# Nanobody variants against plasmid stabilization protein

The target, plasmid stabilization protein from Bacteroidota: MVNNHFKVIWARKATEQLKQAYLYIRKDSFQNAEKVRKEILEATEKLAVNPELNPPDKYKINNDNSFRAFELFRYRVSYKITNAEVIIVRIRHTSMSPKNY

The starting nanobody, numbered sequentially along its chain: DVQLVESGGGLVQPGGSLRLSCAASGFTLSTKATGWFRQAPGKEREFIGAITGNGDTTYYAISERGRFTISRDNSKNTLYLQMNSLRPEDTAVYYCAAANRALGLLFLDDDYAYWGQGTLVTVSS

Predicted complex (target, then binder):
Amino acid sequence: MVNNHFKVIWARKATEQLKQAYLYIRKDSFQNAEKVRKEILEATEKLAVNPELNPPDKYKINNDNSFRAFELFRYRVSYKITNAEVIIVRIRHTSMSPKNY
Amino acid sequence: DVQLVESGGGLVQPGGSLRLSCAASGFTLSTKATGWFRQAPGKEREFIGAITGNGDTTYYAISERGRFTISRDNSKNTLYLQMNSLRPEDTAVYYCAAANRALGLLFLDDDYAYWGQGTLVTVSS
């Protein structure tokens, strides 16, 4: 068995952002909110094995290629790769004005 | 009869450490996602972190970068929260909780069906 797994760590801001996204969708559809949450969480779990799956985040200022992002269900998920961890740092809806960080 | 019992709370000086335990009965930890929450007086309950039922994925909420660590011991059917470098603002009732499902990062109160009674941690300056 290959056991090269990074720990997945959620920054407090990213956790709150996913919570707010979930609650927003849930106002219209419990089933869609559950699907979006489940698939975002599953996508971040895959990063534990392959953290370089996604390209460097174009919104990260002075990025040394350690900050990556993917988009799913109109949400952009940004994360940082360290030697042992994948840190989920922010989640923003793609309809919001882009914001550098 | 799912039951969760927290222990290890108490009074501790700032800068100190505590390890909280959550003994599970009525289920095996490998069958449910479990996690830790805390609630300070007058504040909303705060998610600390969780581990999936199969133990392959551990999720943390970063509030103080590395001060809190979640672990478990399947042979003792016990979940742990190691707290280091404690501060007065860490004073709260700490709860462990279990979901009705094994997978996913479950950070909402509503995701958890079973809750312990809580253990009080007081950090006195």
């Amino acid at each position: 068995m290959v056991n090269n797994h990074f720990k997945v760590i959620w920054a407090r801001k990213a956790t709150e952002q996913l919570k707010q996204a979930y609650l927003y969708i849930r106002k219209d559809s419990f089933q869609n909110a559950e699907k979006v949450r489940k698939e975002i969480l599953e996508a971040t779990e895959k990063l534990a094995v392959n953290p370089e799956l996604n390209p460097p985040d174009k919104y990260k200022i002075n990025n040394d290629n350690s900050f990556r992002a993917f988009e799913l269900f109109r949400y952009r998920v940004s994360y940082k790769i360290t030697n042992a961890e994948v840190i989920i740092v922010r989640i923003r809806h793609t309809s919001m004005s882009p914001k550098n960080y | 009869d799912v039951q969760l019992v927290e222990s290890g709370g108490g009074l501790v000086q700032p800068g100190g450490s505590l390890r909280l335990s959550c003994a599970a009965s009525g289920f095996t930890l490998s069958t449910k996602a479990t996690g830790w929450f805390r609630q300070a007086p007058g504040k909303e309950r705060e998610f600390i972190g969780a581990i999936t039922g199969n133990g392959d994925t551990t999720y943390y909420a970063i509030s103080e970068r590395g001060r809190f660590t979640i672990s478990r011991d399947n042979s003792k059917n016990t979940l742990y929260l190691q707290m280091n470098s404690l501060r007065p603002e860490d004073t709260a009732v700490y709860y462990c909780a279990a979901a009705n499902r094994a997978l996913g990062l479950l950070f909402l109160d509503d995701d958890y069906a079973y809750w312990g009674q809580g253990t009080l941690v007081t950090v006195s300056s």

All structures and outcomes here are computed rather than measured, so real binding may differ.

## CDR3, CDR2 and the target's helices

What does R101Q + F107W + D111I do in the binder's CDR3? The variant ranks far worse than the starting design. Originally, R101 and D111 form salt bridges with target E34 and R37 respectively, while F107 lies against target T15, L18, K19 and R37. Removing both charges and enlarging the ring could each be costly, but the variant cannot be placed reliably on the target, so its contacts are unknown.

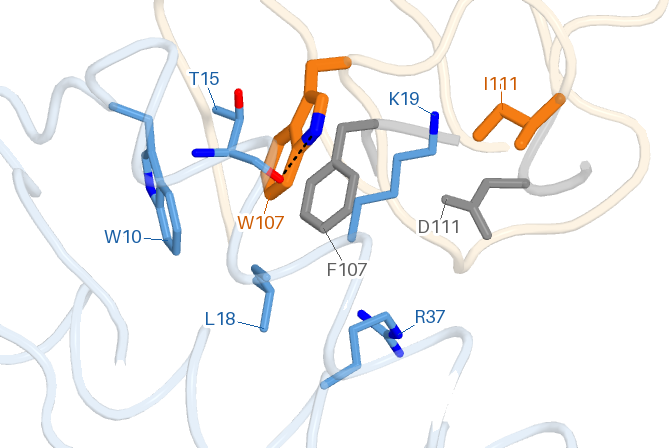
F107W + D111I near target L18, K19 and R37, with old side chains gray, new ones orange and target residues blue. Only one of the repeated predictions is pictured each time, with dashes for its possible hydrogen bonds; the text counts only contacts that most of the models share.

How does T57R + T58I in CDR2 fare when joined by R101Y? It comes out far behind the start in the prediction, with no dependable binding geometry. Binder T57 normally rests against target E45, and T58 only grazes target V8. Arginine might seem a good partner for E45, but it is much longer than threonine, and R101Y also removes the charge that pairs with target E34.

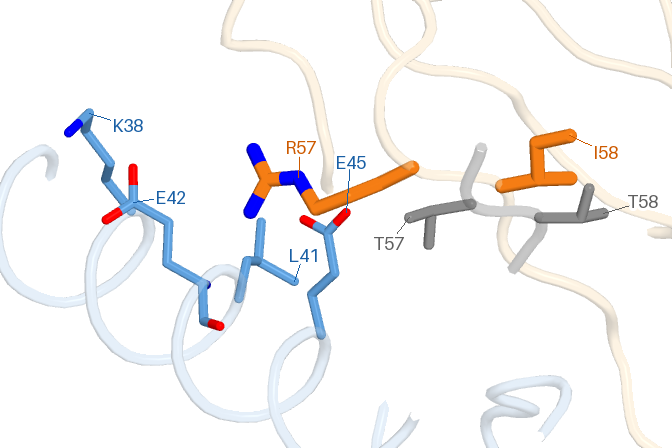
T57R + T58I beside target K38, L41, E42 and E45.

Does L108I alone make a difference? It probably ranks worse, so the start remains the best design so far. Binder L108 contacts the target's helical K19 and Y22. Isoleucine branches closer to the backbone and may fit there less easily, though the modelled complex is too uncertain to show this.

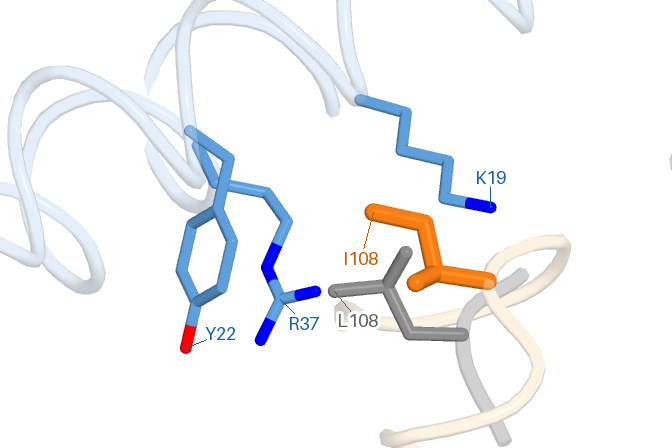
L108I with target K19, Y22 and R37.

What follows from T57H + L105F + F107G? These replacements are predicted to diminish binding greatly, and no trustworthy placement emerges. In the start, binder L105 sits against the target's hydrophobic W10 and L41. Phenylalanine may crowd that spot, glycine strips away the ring at 107, and histidine adds bulk beside target E45, but their effects cannot be separated.

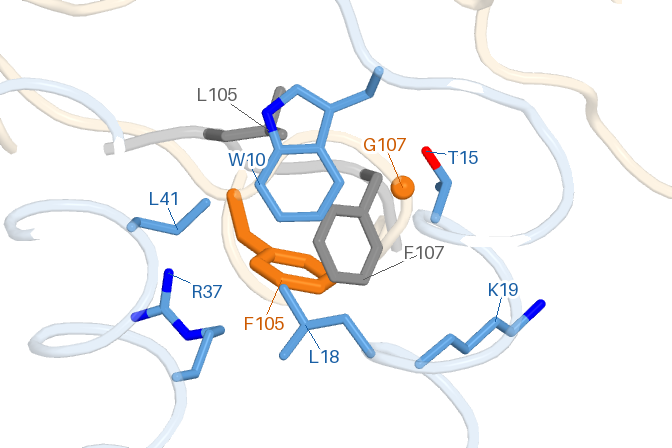
L105F + F107G among target W10, L18, K19, R37 and L41.

Where does L105K + F107V + L108Y land? It ranks far worse than the start, and its position on the target is unresolved. All three original side chains bring nonpolar surface to the interface. A charge next to target W10 and L41, a smaller group at target L18 and a larger one at target Y22 plausibly spoil that fit together.

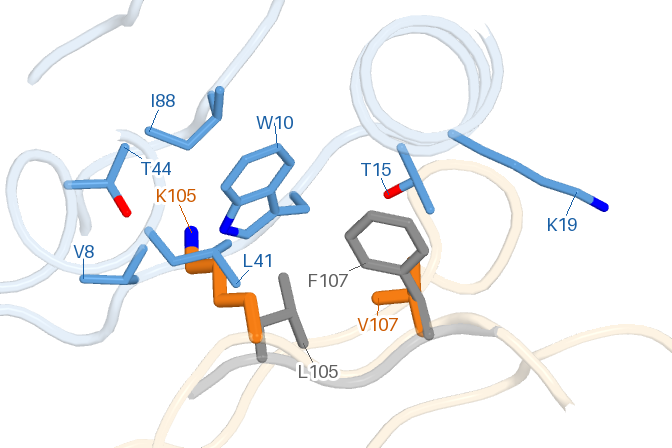
L105K + F107V, laid onto the earlier design's pose, near target W10, T15, K19 and L41.

What about T52Y + L105I + L108S? The prediction puts this variant far behind, without settling on an arrangement for the complex. Binder T52 in CDR2 only brushes target E45, whereas the two leucines make hydrophobic contacts. Reshaping one leucine and swapping the other for a small polar serine may weaken those contacts, although the tyrosine could also contribute.

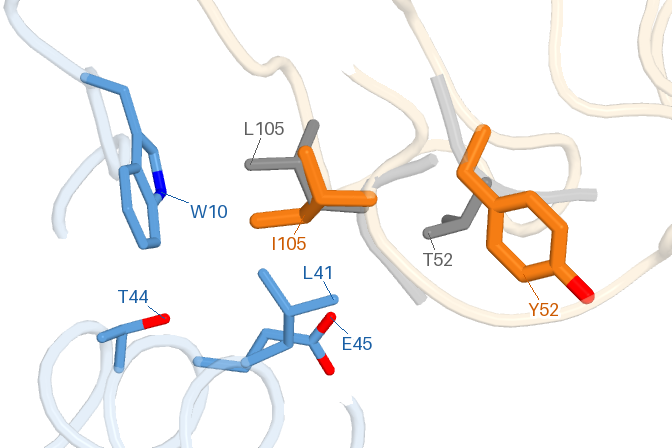
T52Y + L105I with target W10, L41, T44 and E45.

How does the binder respond to T58W + F107L + D111W? Predicted binding falls sharply, and the start is still the best design so far. The variant gives up the aromatic ring at 107 and the acid that pairs with target R37, while adding two bulky tryptophans. With no reliable model of its contacts, the cause remains open.

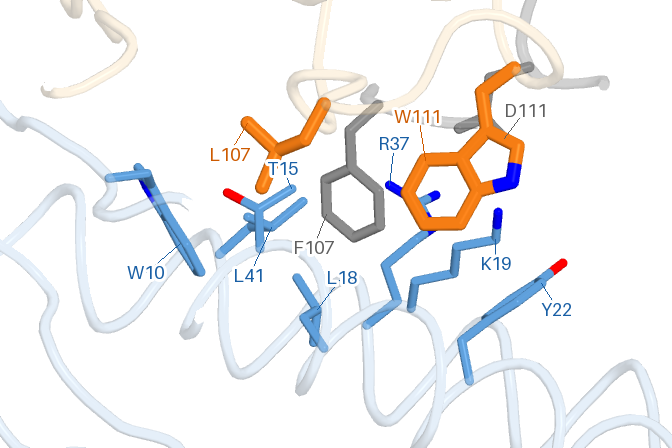
F107L + D111W near target L18, K19, Y22 and R37.

## CDR3 and the target's arginines

What happens with D110E in CDR3? The variant ranks far better and becomes the best design so far. Binder D110 has no steady partner, but E110 forms a salt bridge with the target's helical R26. The charge is unchanged, so the extra methylene group probably supplies the necessary reach. Elsewhere, binder T57 gains contact with target L41 and a hydrogen bond to target E45.

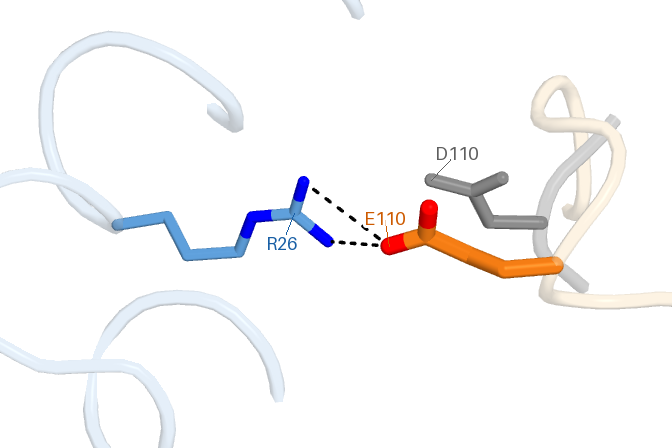
D110E and target R26.

With E110 in place, what is the effect of L106Y? It is predicted to boost binding and is carried forward. Binder L106 hardly reaches target R37, whereas the tyrosine lies against it, and aromatic rings are often good partners for arginine. The gain comes even as binder R101 loses both its salt bridge to target E34 and its potentially repulsive closeness to R37.

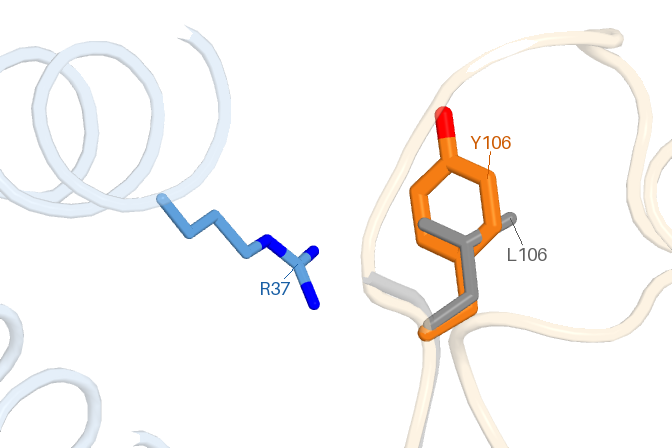
L106Y and target R37.

How does Y106P compare at the same position? It comes out far behind in the prediction, so tyrosine stays. Proline loses the contact with target R37 and only skims target L41. Binder R101 regains its salt bridge, but in CDR2, T52 leaves L41 and N54 loses a hydrogen bond to target E45. Proline's constrained backbone may shift how the binder sits.

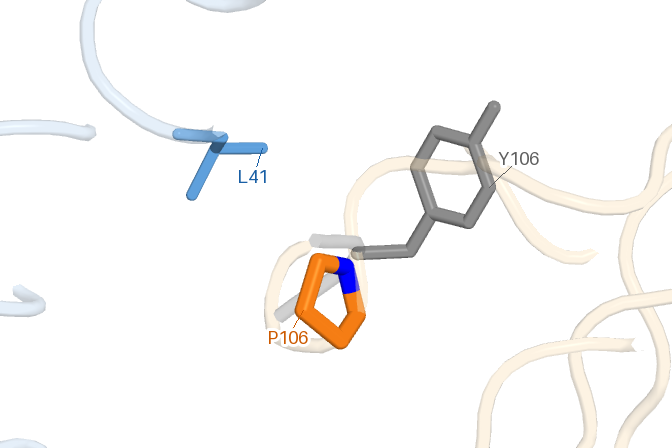
Y106P near target L41, with the old binder laid onto the new pose.

## The target's strand and the surface around R37

What comes of D56V + Y59Q + Y106L? This variant ranks better and is now the best design so far. In CDR2, V56 gives up the aspartate's contacts with target H5 but keeps the backbone hydrogen bond to target V8. It also rests against target E45, where D56 brings two negative charges close together. Binder Q59 contacts target W10, as the tyrosine does.

The restored L106 again scarcely meets target R37, while binder R101 pairs with target E34 and binder L105 reaches target I40. Since leucine ranks below tyrosine in the earlier comparison at 106, the gain probably comes from CDR2. Relief of charge repulsion is a plausible reason, though no variant isolates D56V.

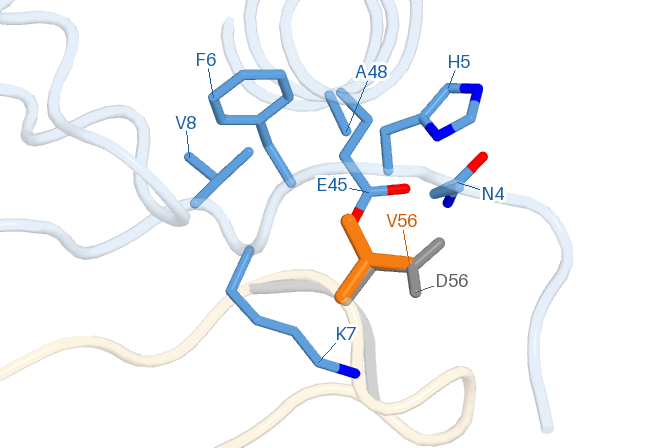
D56V among target H5, K7, V8, E45 and A48.

What does L106E do beside target R37? It ranks worse, and leucine is kept. The glutamate does form a salt bridge with R37, but neighboring binder L105 exchanges its contact with target I40 for one with R37. Because binder D111 already pairs with that arginine, another acid may not repay the cost of shedding its water.

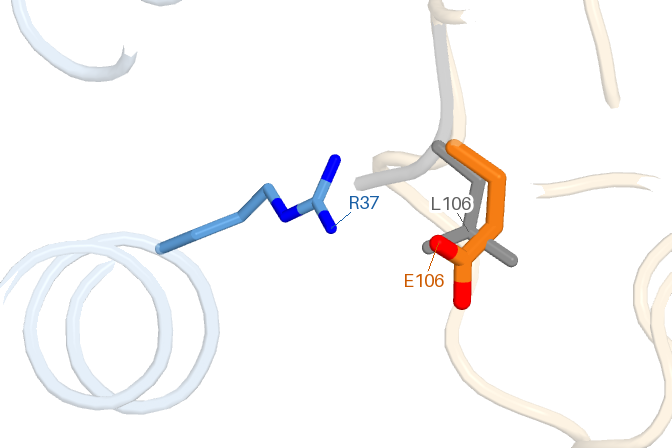
L106E and target R37.

And G104D, in the same loop? The ranking is essentially unchanged, so glycine stays. Binder G104 makes only glancing contact with target L41. Aspartate lies against target K38, which also gains a hydrogen bond from the backbone of binder L103, but the new acid sits near the target's negative E34. These effects may cancel.

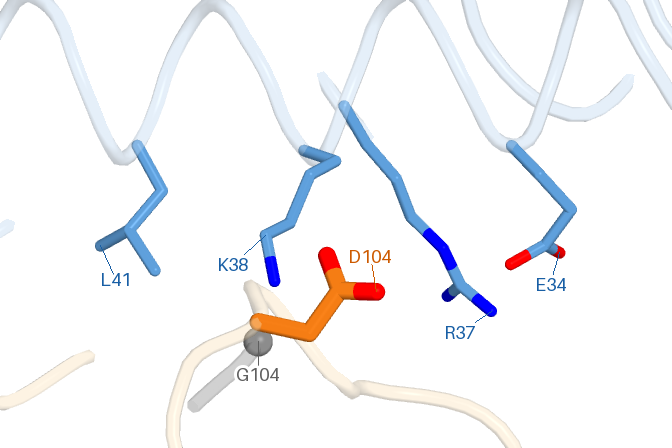
G104D with target E34, R37, K38 and L41.

## CDR2's backbone and CDR3's nonpolar side chains

How does T58Y + G104I + L105V turn out? It is predicted to diminish binding and is not kept. Binder Y58 retains the backbone hydrogen bonds to target V8 and W10 and adds contacts with target K7 and I9, while I104 meets target R37. However, the shorter V105 no longer reaches target I40, binder Y60 loses its hold on target I9 and T15, and binder L108 leaves target Y22. The new contacts apparently do not make up for the lost ones.

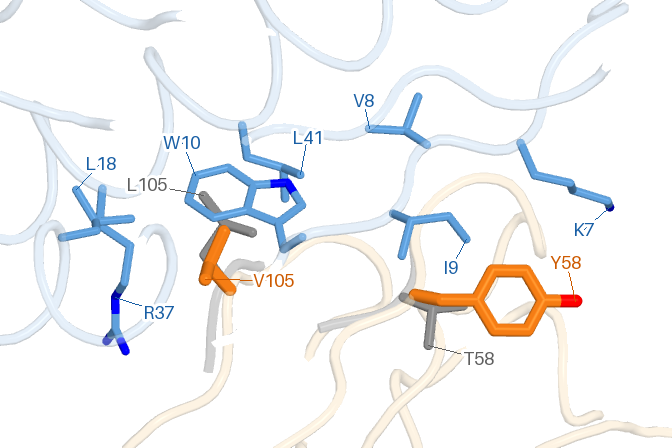
T58Y + L105V near target K7, I9, W10, L18 and L41.

What is the result of T52Y + T58I + R101Y? It ranks far worse than the best design so far. Binder Y52 and I58 settle against target L41 and I9 respectively, but Y101 finds no steady partner to replace the salt bridge with target E34. Binder V56, T57 and L105 also lose contact with target E45, V8 and I40 respectively, so the damage may be spread across both loops.

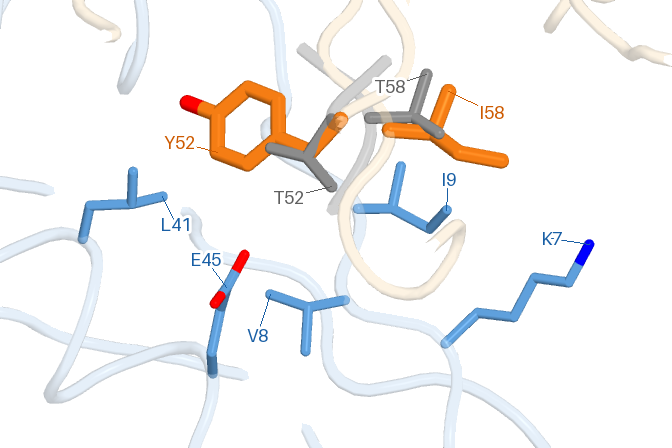
T52Y + T58I with target K7, V8, I9, L41 and E45.

Does G55N in CDR2 change the picture? It comes out about level in the prediction, and glycine is retained. Asparagine preserves the backbone hydrogen bond to target K7 and adds one through its side chain, while binder E64 gains a salt bridge with target R12. Such polar contacts compete with water, which may explain why they bring no clear benefit.

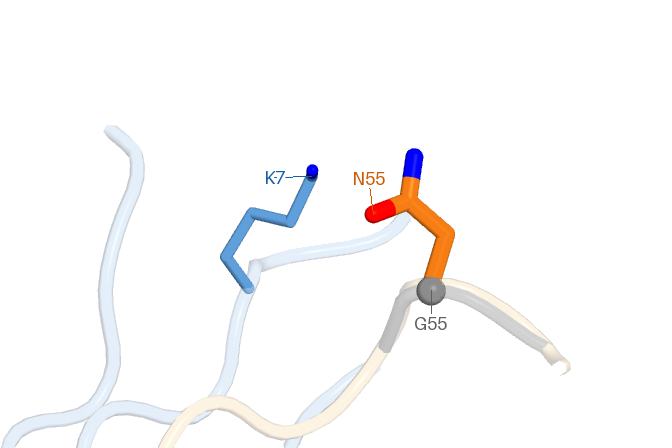
G55N and target K7.

What does F107L do on its own? It is predicted to diminish binding greatly, so phenylalanine stays. Binder F107 spans target L18, K19, Y22 and R37, whereas leucine reaches only L18 and K19. Binder L105 also slips away from target I40. This single replacement suggests that the site needs the ring's breadth as well as its hydrophobicity.

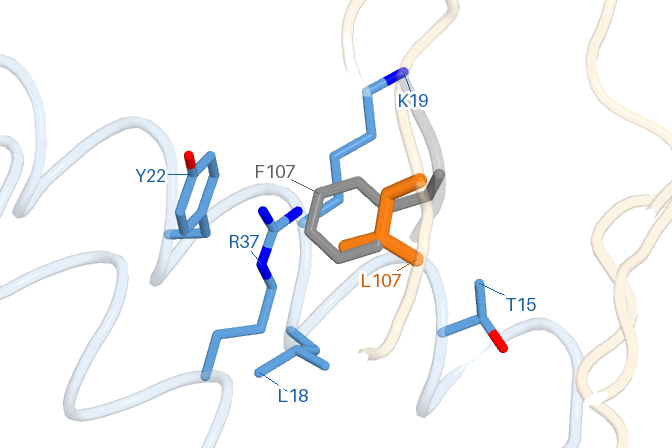
F107L among target T15, L18, K19, Y22 and R37.

Where does G55W + L105V + L108K stand? It falls far behind in the prediction and yields no credible placement. In the best design so far, binder G55 bonds to target K7 through its backbone, L105 nestles among target W10, L18, I40 and L41, and L108 leans on target Y22. Added bulk, shorter reach and a new charge could each disturb these contacts.

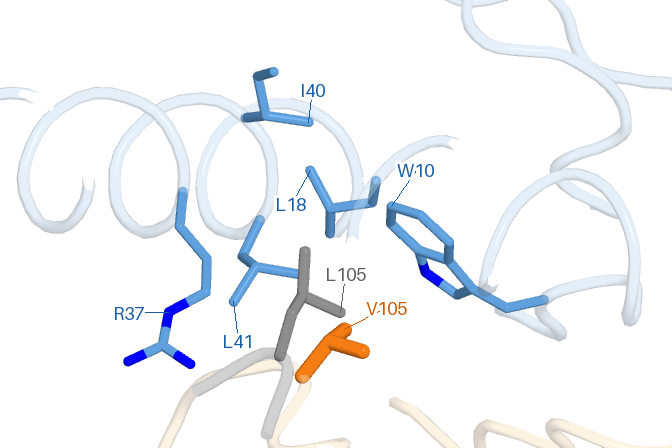
L105V with target W10, L18, R37, I40 and L41.

How does T52S + T58I + L105P perform? It ranks far worse and is set aside. Binder S52 gains a hydrogen bond to target E45 and I58 contacts target I9, but P105 keeps only a faint touch on target L41. The leucine's hydrophobic contacts and backbone hydrogen bond to target R37 are gone, making proline the likeliest cause, though it is not tested alone.

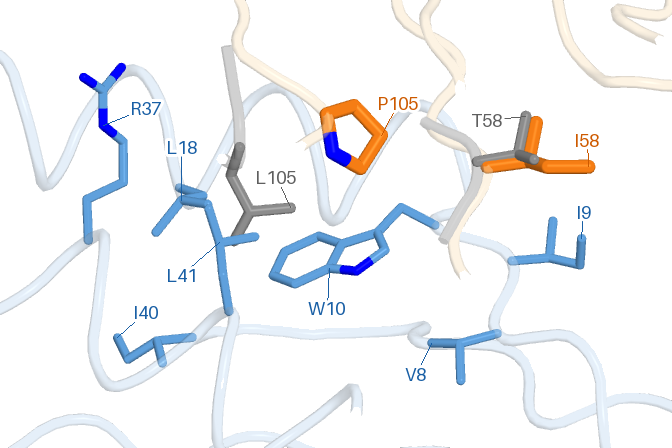
T58I + L105P near target I9, W10, L18, R37, I40 and L41.

## The whole interface

The best design overall carries D56V + Y59Q + D110E, ranks far better than the start and has a confidently predicted interface.

Its sequence: DVQLVESGGGLVQPGGSLRLSCAASGFTLSTKATGWFRQAPGKEREFIGAITGNGVTTQYAISERGRFTISRDNSKNTLYLQMNSLRPEDTAVYYCAAANRALGLLFLDEDYAYWGQGTLVTVSS

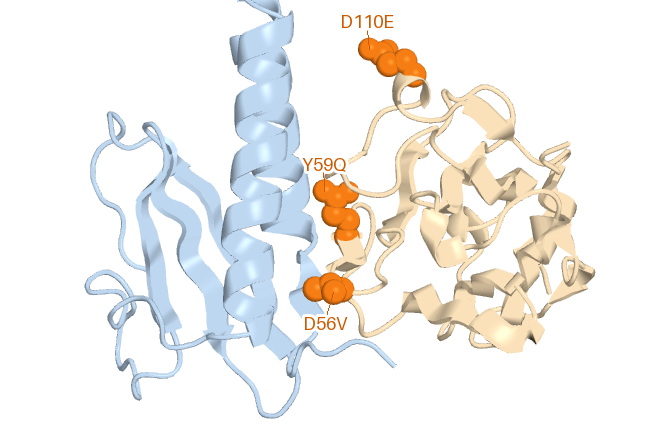
The final complex, with the target pale blue, the binder pale orange and the side chains of D56V + Y59Q + D110E as orange spheres.

The predictions favor a binder that pairs with the target's strand while covering its helices. Binder V56, T58 and framework Y60 form backbone hydrogen bonds along target V8 and W10, and Q59 lies against W10. Around target E45, neutral side chains appear to suit best: binder N54 and T57 supply hydrogen bonds, and V56 offers nonpolar contact.

In CDR3, the favored design has leucine at 105 for target W10, L18, I40 and L41, phenylalanine at 107 between target L18, K19, Y22 and R37, and leucine at 108 against Y22. Salt bridges join binder R101 to target E34, D111 to target R37 and framework R65 to target E85. The best supported is from binder E110 to target R26, where glutamate ranks far above aspartate.

The predictions argue against shrinking F107, placing proline or glutamate at 106 and, less directly, replacing L105 or L108 or removing the charges at 101 and 111. They favor keeping these established contacts over trading them for new ones.